How do you grip a helical surface where greasy side chains sit right beside charged ones? A binder has to cover the first kind without stranding the second away from water. That is the problem posed by our target, the DnaA protein helix-turn-helix from Sphingopyxis.

Here is the target: MQVASPPSQSPADGRAPSLGALLVKIASAYFNVGDEKDLFRSGRMPCVCRARWAVAMVLYSDIGWGKKRIAKFLIKDKKAIHHGLKRARALYQTDPQFFAGVELLRKEVFL

And here is the starting minibinder, 74 residues long: MPEELSDAEAAERLERRRAEMRRRFREQERIVEEGVRSGTFGSEEELRRLRERHAAMDEAAEQAIRRLRELAAQ

Every structure and binding effect I describe is inferred by computation, and none is measured.

The binder's first helix makes salt bridges, from Asp7 to the target's Lys25 and from Arg13 and Arg17 to the target's Glu108. Its second helix lies across the target's Ala29 and Tyr30. Each design is made from the best one so far, which I call the reference.

L14E+M21Y may render the binder less potent than the reference, by prediction. Binder Leu14 grazes the target's Ile26, Leu104 and Glu108, while Met21 rests on target Lys107. The variant has no reliable pose. A carboxylate among hydrophobic groups and another acid seems unfavorable, but the tyrosine could also contribute.

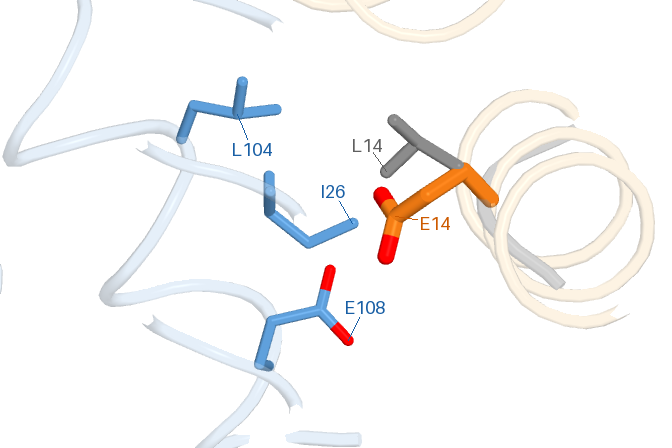
L14E near target Ile26, Leu104 and Glu108, with the old side chain gray, the new one orange and target residues blue. Here and below, any dashes link polar atoms that lie close in one sampled model; the text goes by what most predictions agree on, which may be fewer bonds.

What R53L+A60S+Q63E does, basically, is reduce predicted binding sharply. In the reference, Arg53 lies against target Phe99, while Ala60 and Gln63 meet target Tyr30, the glutamine hydrogen-bonding to its backbone. The new contacts are uncertain. Perhaps a hydroxyl and a charge are costly to bury near that ring, though I cannot separate the three mutations.

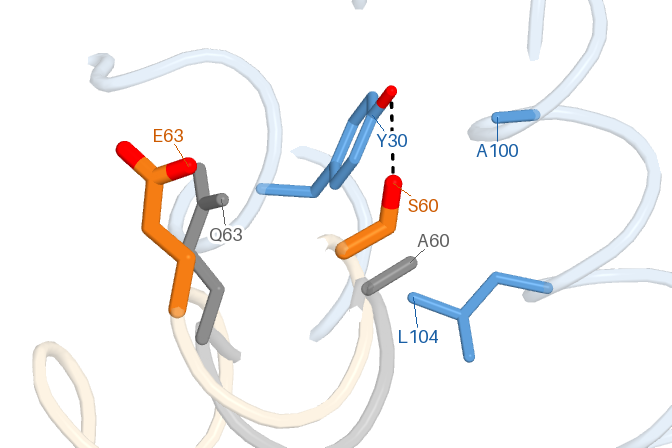
A60S and Q63E with target Tyr30, Ala100 and Leu104.

Variant R17M+L68R behaves, in the model, as a severely compromised binder. Methionine cannot reproduce Arg17's salt bridge to target Glu108 or its hydrogen bond to the backbone of target Leu111. Meanwhile, a positive charge replaces Leu68, which sits against the target's Lys25 and Ala29. Either could hurt, and no dependable structure tells us which.

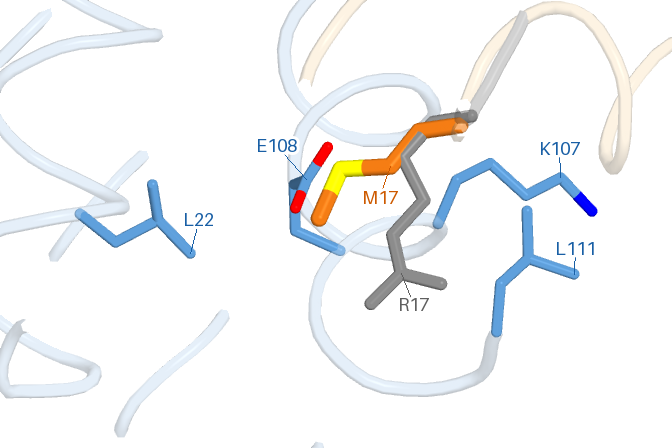
R17M laid onto the reference pose, with target Leu22, Lys107, Glu108 and Leu111.

Here's my read on D7W+R67Y: probably a large loss in predicted affinity. Tryptophan removes the charge that pairs with target Lys25, and tyrosine puts a rigid ring where flexible Arg67 leans on target Ala29. Where the rings settle is unclear, so lost charge pairing and added bulk are both candidates.

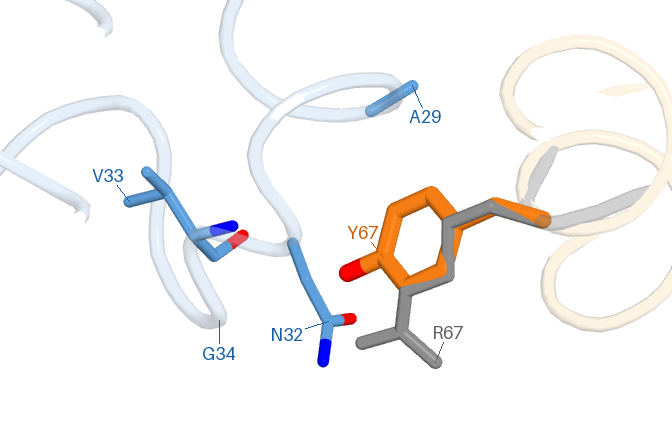
R67Y laid onto the reference pose, with target Ala29, Asn32, Val33 and Gly34.

The computed affinity conferred by L68G trails that of the reference by a wide margin. Here we have a mutation on its own. Leu68 covers the target's Lys25 and Ala29, and glycine has no side chain to offer them. It also tends to loosen helices, so both effects may explain why the variant finds no convincing placement.

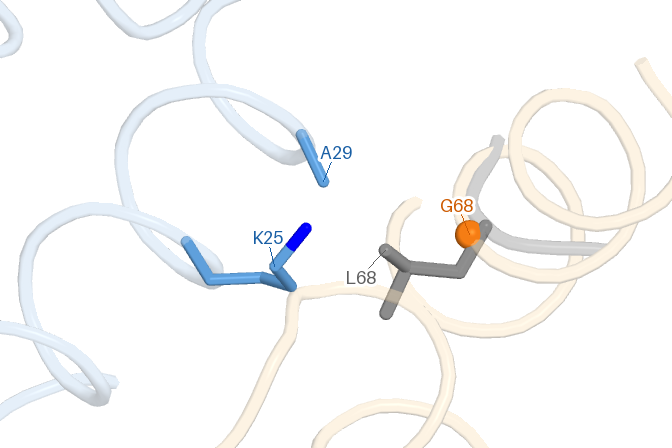
L68G laid onto the reference pose, with target Lys25 and Ala29.

R17Q+E20N may leave the binder less potent than the reference, the prediction says. Glutamine is shorter than Arg17 and neutral, so it gives up the salt bridge to target Glu108 and offers little hydrophobic surface in return. Binder Glu20 only brushes target Leu111. I suspect position 17, but the new geometry is unresolved.

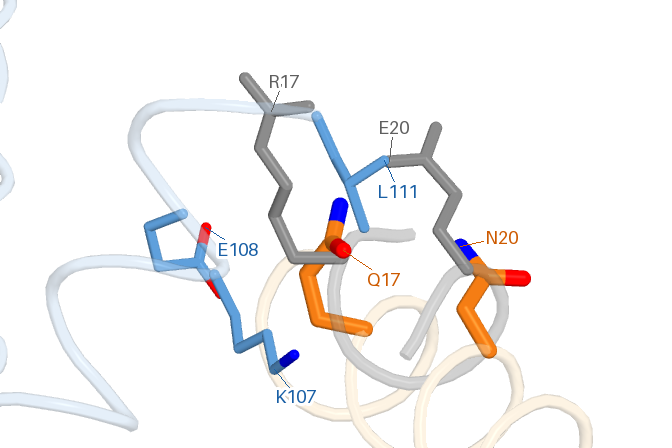
R17Q and E20N with target Lys107, Glu108 and Leu111.

What R16E does, basically, is reduce modelled binding. Yet binder Arg16 has no lasting contact with the target, and the variant cannot be placed with confidence, so contacts do not explain this result. Reversing a charge might disturb the helix or act over a longer range.

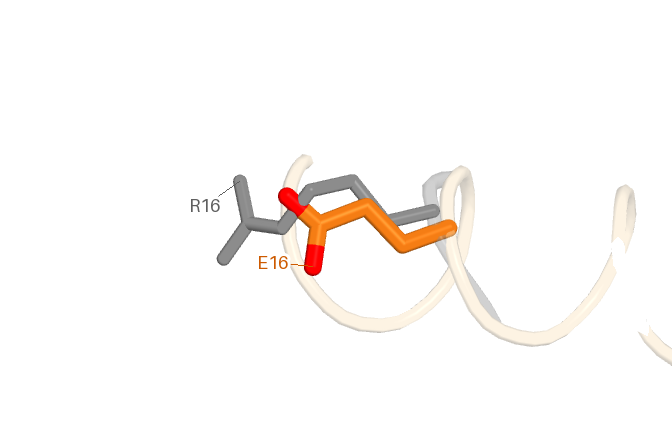
R16E, with no target residue close enough to draw.

Variant D7E+E20I is predicted to behave as a compromised binder. Glutamate keeps the charge that Asp7 presents to target Lys25, but adds a methylene, which may spoil the reach of that salt bridge. Isoleucine replaces a residue only skimming target Leu111. Without a trustworthy pose, neither mutation takes the blame alone.

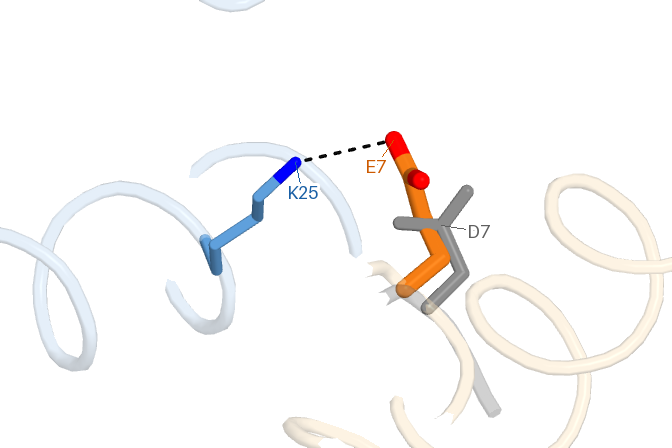
D7E with target Lys25.

My read on M1Y+A61L: probably a loss in computed affinity. Binder Met1 has no regular partner, and Ala61 just reaches target Leu104. Leucine may be too large for that space, although its position is uncertain and the tyrosine comes along with it. Our reference is still the starting design.

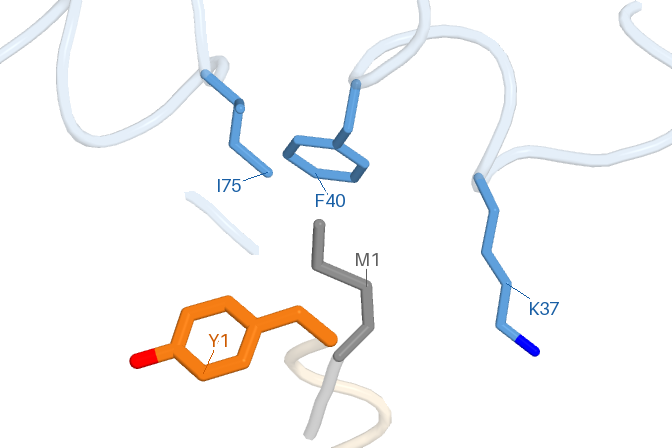
M1Y with target Lys37, Phe40 and Ile75.

The predicted affinity conferred by R24H+Q63R exceeds that of the reference. Arg63 preserves glutamine's packing and backbone hydrogen bond at target Tyr30, while His24 lets go of target Leu111. Elsewhere, binder Arg17 picks up target Lys107, and binder Glu4 leaves target Pro17. These exchanges do not clearly explain the gain. Both mutations enter the new reference.

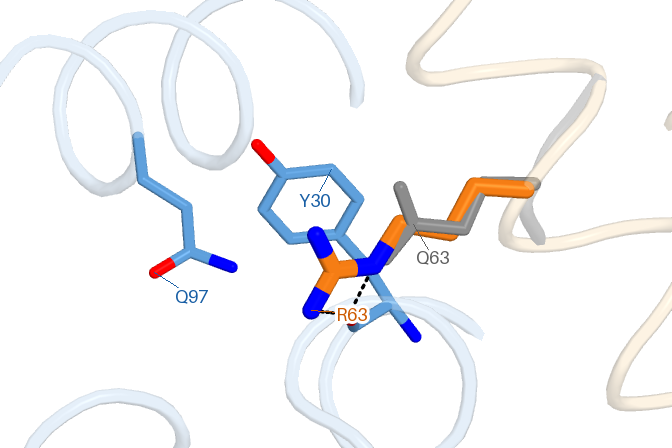
Q63R with target Tyr30 and Gln97.

R13Y+R17A may render the binder far less potent than this reference, according to the model. Both salt bridges to target Glu108 become impossible at once. Arg13 also lies on target Leu22, and alanine is probably too short to replace Arg17 along target Lys107, Glu108 and Leu111. No clear binding arrangement emerges.

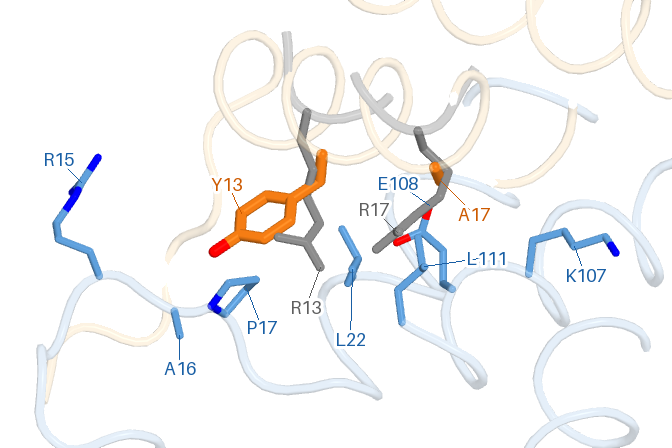
R13Y and R17A with target Arg15, Ala16, Pro17, Leu22, Lys107, Glu108 and Leu111.

What P2F+A64L does, basically, is cut predicted binding heavily. Binder Pro2 sits in a loop without a steady partner, whereas Ala64 is directly against target Tyr30. An alanine there lets two helices approach closely, and leucine may wedge them apart. That remains an inference, with two mutations and an unsettled pose.

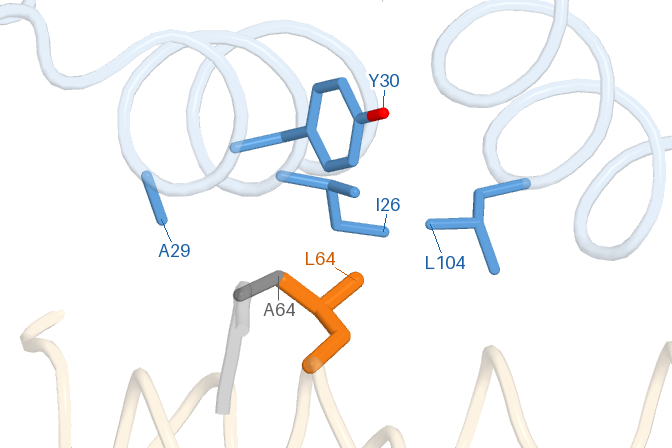
A64L with target Ile26, Ala29, Tyr30 and Leu104.

Variant E20V+A56I+E59R behaves computationally as an improved binder. Ile56 reaches target Ala100, where alanine makes no steady contact, and binder Ala60 gains target Leu104, although Arg17 loses its packing against target Lys107. Val20, like the glutamate, merely brushes target Leu111, and Arg59 stays off the interface. The extra hydrophobic contact is a plausible cause, and all three mutations carry forward.

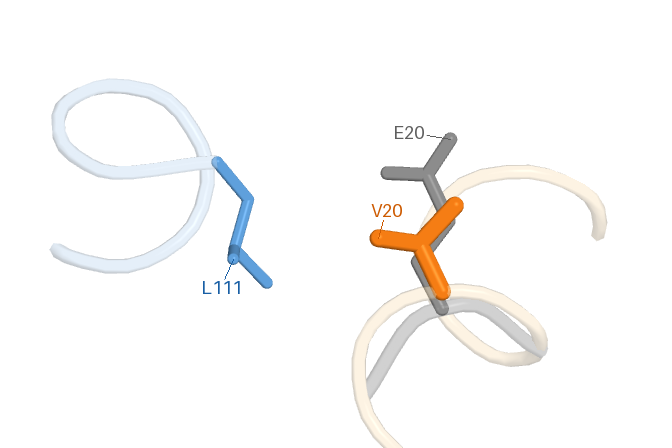
E20V with target Leu111.

Here's my read on R17L+A60K: probably a steep loss in modelled affinity. Leucine gives up Arg17's salt bridge and its hydrogen bonds to the target backbone. Lysine brings a long, charged chain to where Ala60 nestles among target Tyr30, Ala100 and Leu104, which looks like a poor fit. The variant's own contacts cannot be assigned.

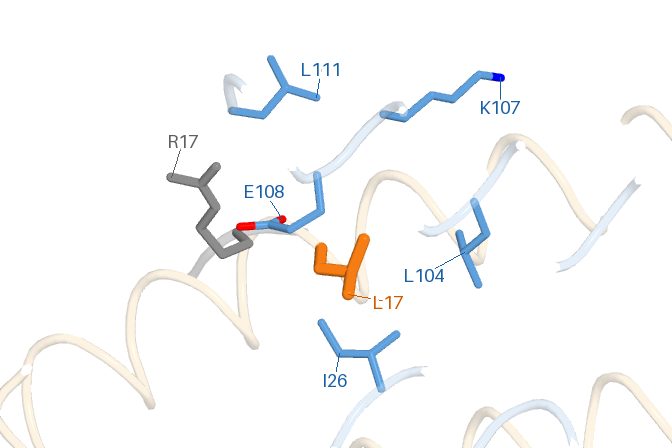
R17L with target Ile26, Leu104, Lys107, Glu108 and Leu111.

The affinity conferred by R17L alone is predicted to exceed that of the reference. Leu17 trades those polar bonds for packing against target Lys107, Glu108 and Leu111; remember that charged side chains have hydrocarbon stems. Binder Met57 shifts from target Lys107 to Leu104, while binder Met1 and Met21 lose target Phe40 and Leu111, respectively. We keep Leu17, and the comparison points to A60K as the trouble in the previous design.

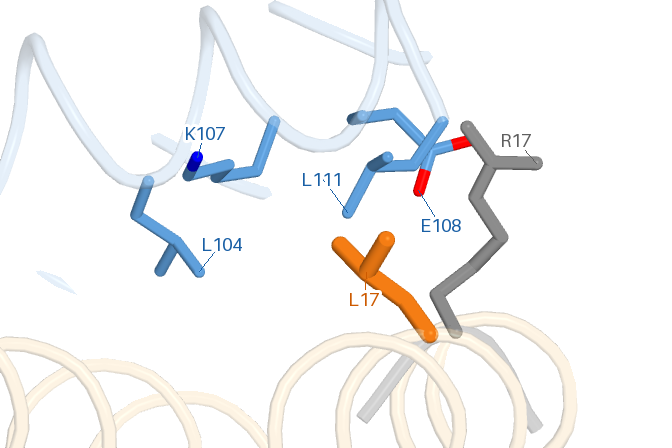
R17L with target Leu104, Lys107, Glu108 and Leu111.

R13E+R67F may make the binder much less potent than the reference, by computation. Arg13's salt bridge to target Glu108 gives way to a potential repulsion between acids. Phenylalanine cannot make the hydrogen bond that Arg67 now offers target Asn32. Either loss could matter, and the variant has no well-defined pose.

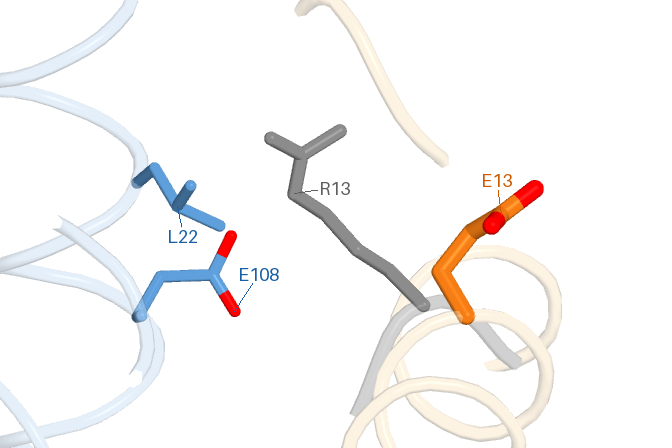
R13E laid onto the reference pose, with target Leu22 and Glu108.

What E4Q+A61V does, basically, is leave predicted binding about as it was. Gln4 replaces a like-charge encounter with target Glu36 by a hydrogen bond, and Val61 meets target Leu104 more fully than alanine. The binder's first two residues also gain contact with target Phe40. These attractive contacts bring no clear benefit, and the reference stays.

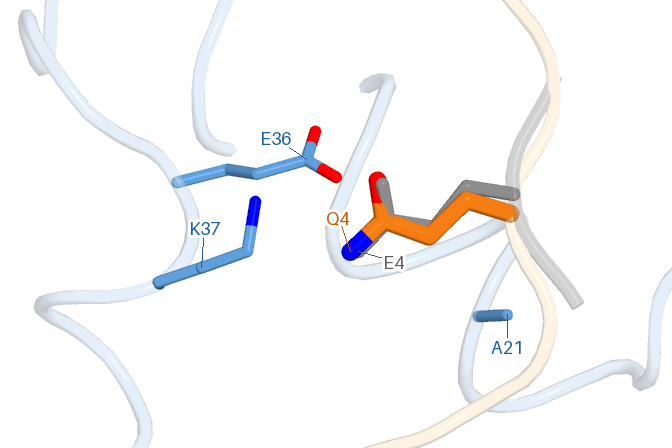
E4Q with target Ala21, Glu36 and Lys37.

Variant E3L+R53L is predicted to behave as an improved binder. Arg53 has no steady contact in this reference, whereas Leu53 settles against target Phe99, a natural hydrophobic partner. Leu3 only grazes target Gly14 and Pro17, so I lean toward position 53 as the cause, though it is not isolated. Both mutations stay. This also suggests that the earlier design containing R53L suffers from A60S or Q63E.

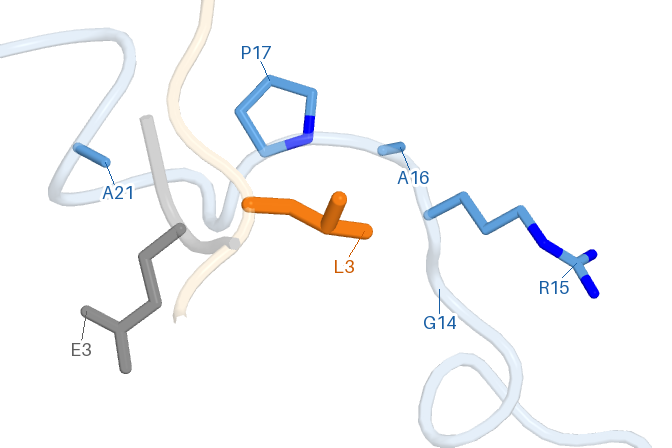
E3L with target Gly14, Arg15, Ala16, Pro17 and Ala21.

That design is the best overall. It carries E3L+R17L+E20V+R24H+R53L+A56I+E59R+Q63R, has a confidently modelled interface, and is predicted to bind far better than the start.

Here is its sequence: MPLELSDAEAAERLERLRAVMRRHFREQERIVEEGVRSGTFGSEEELRRLRELHAIMDRAAERAIRRLRELAAQ

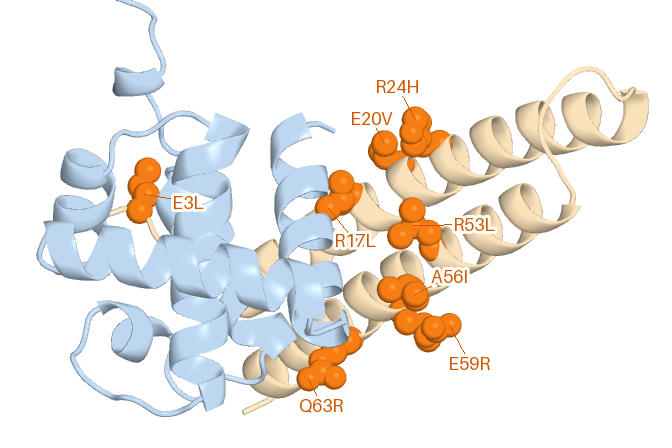
The whole final complex, with the target pale blue, the binder pale orange and side chains that differ from the start as orange spheres.

So what does this target want? On the binder's first helix, the predictions favor keeping Asp7 opposite target Lys25 and Arg13 opposite target Glu108, though neither is tested alone. Beyond them, they favor hydrophobic packing: Leu14 on target Ile26, Leu17 and Val20 on target Leu111, and Met21 on target Lys107. At position 17, leucine is preferred even to a salt-bridging arginine.

On the second helix, they favor Leu53 against target Phe99, Met57 against target Leu104 and, most clearly, Leu68 over target Lys25 and Ala29. Around target Tyr30, the preferred arrangement is small alanines at binder positions 60 and 64, with Arg63 bonding to the target backbone and Arg67 to target Asn32.

The predictions argue against glycine at binder position 68, glutamate at 16 and lysine at 60. More tentatively, they warn against acids at 13 and 14 and bulk at 64. The favored binder keeps its charge pairs at 7 and 13, covers the neighboring surface with hydrophobic side chains, and stays small where the helices come closest.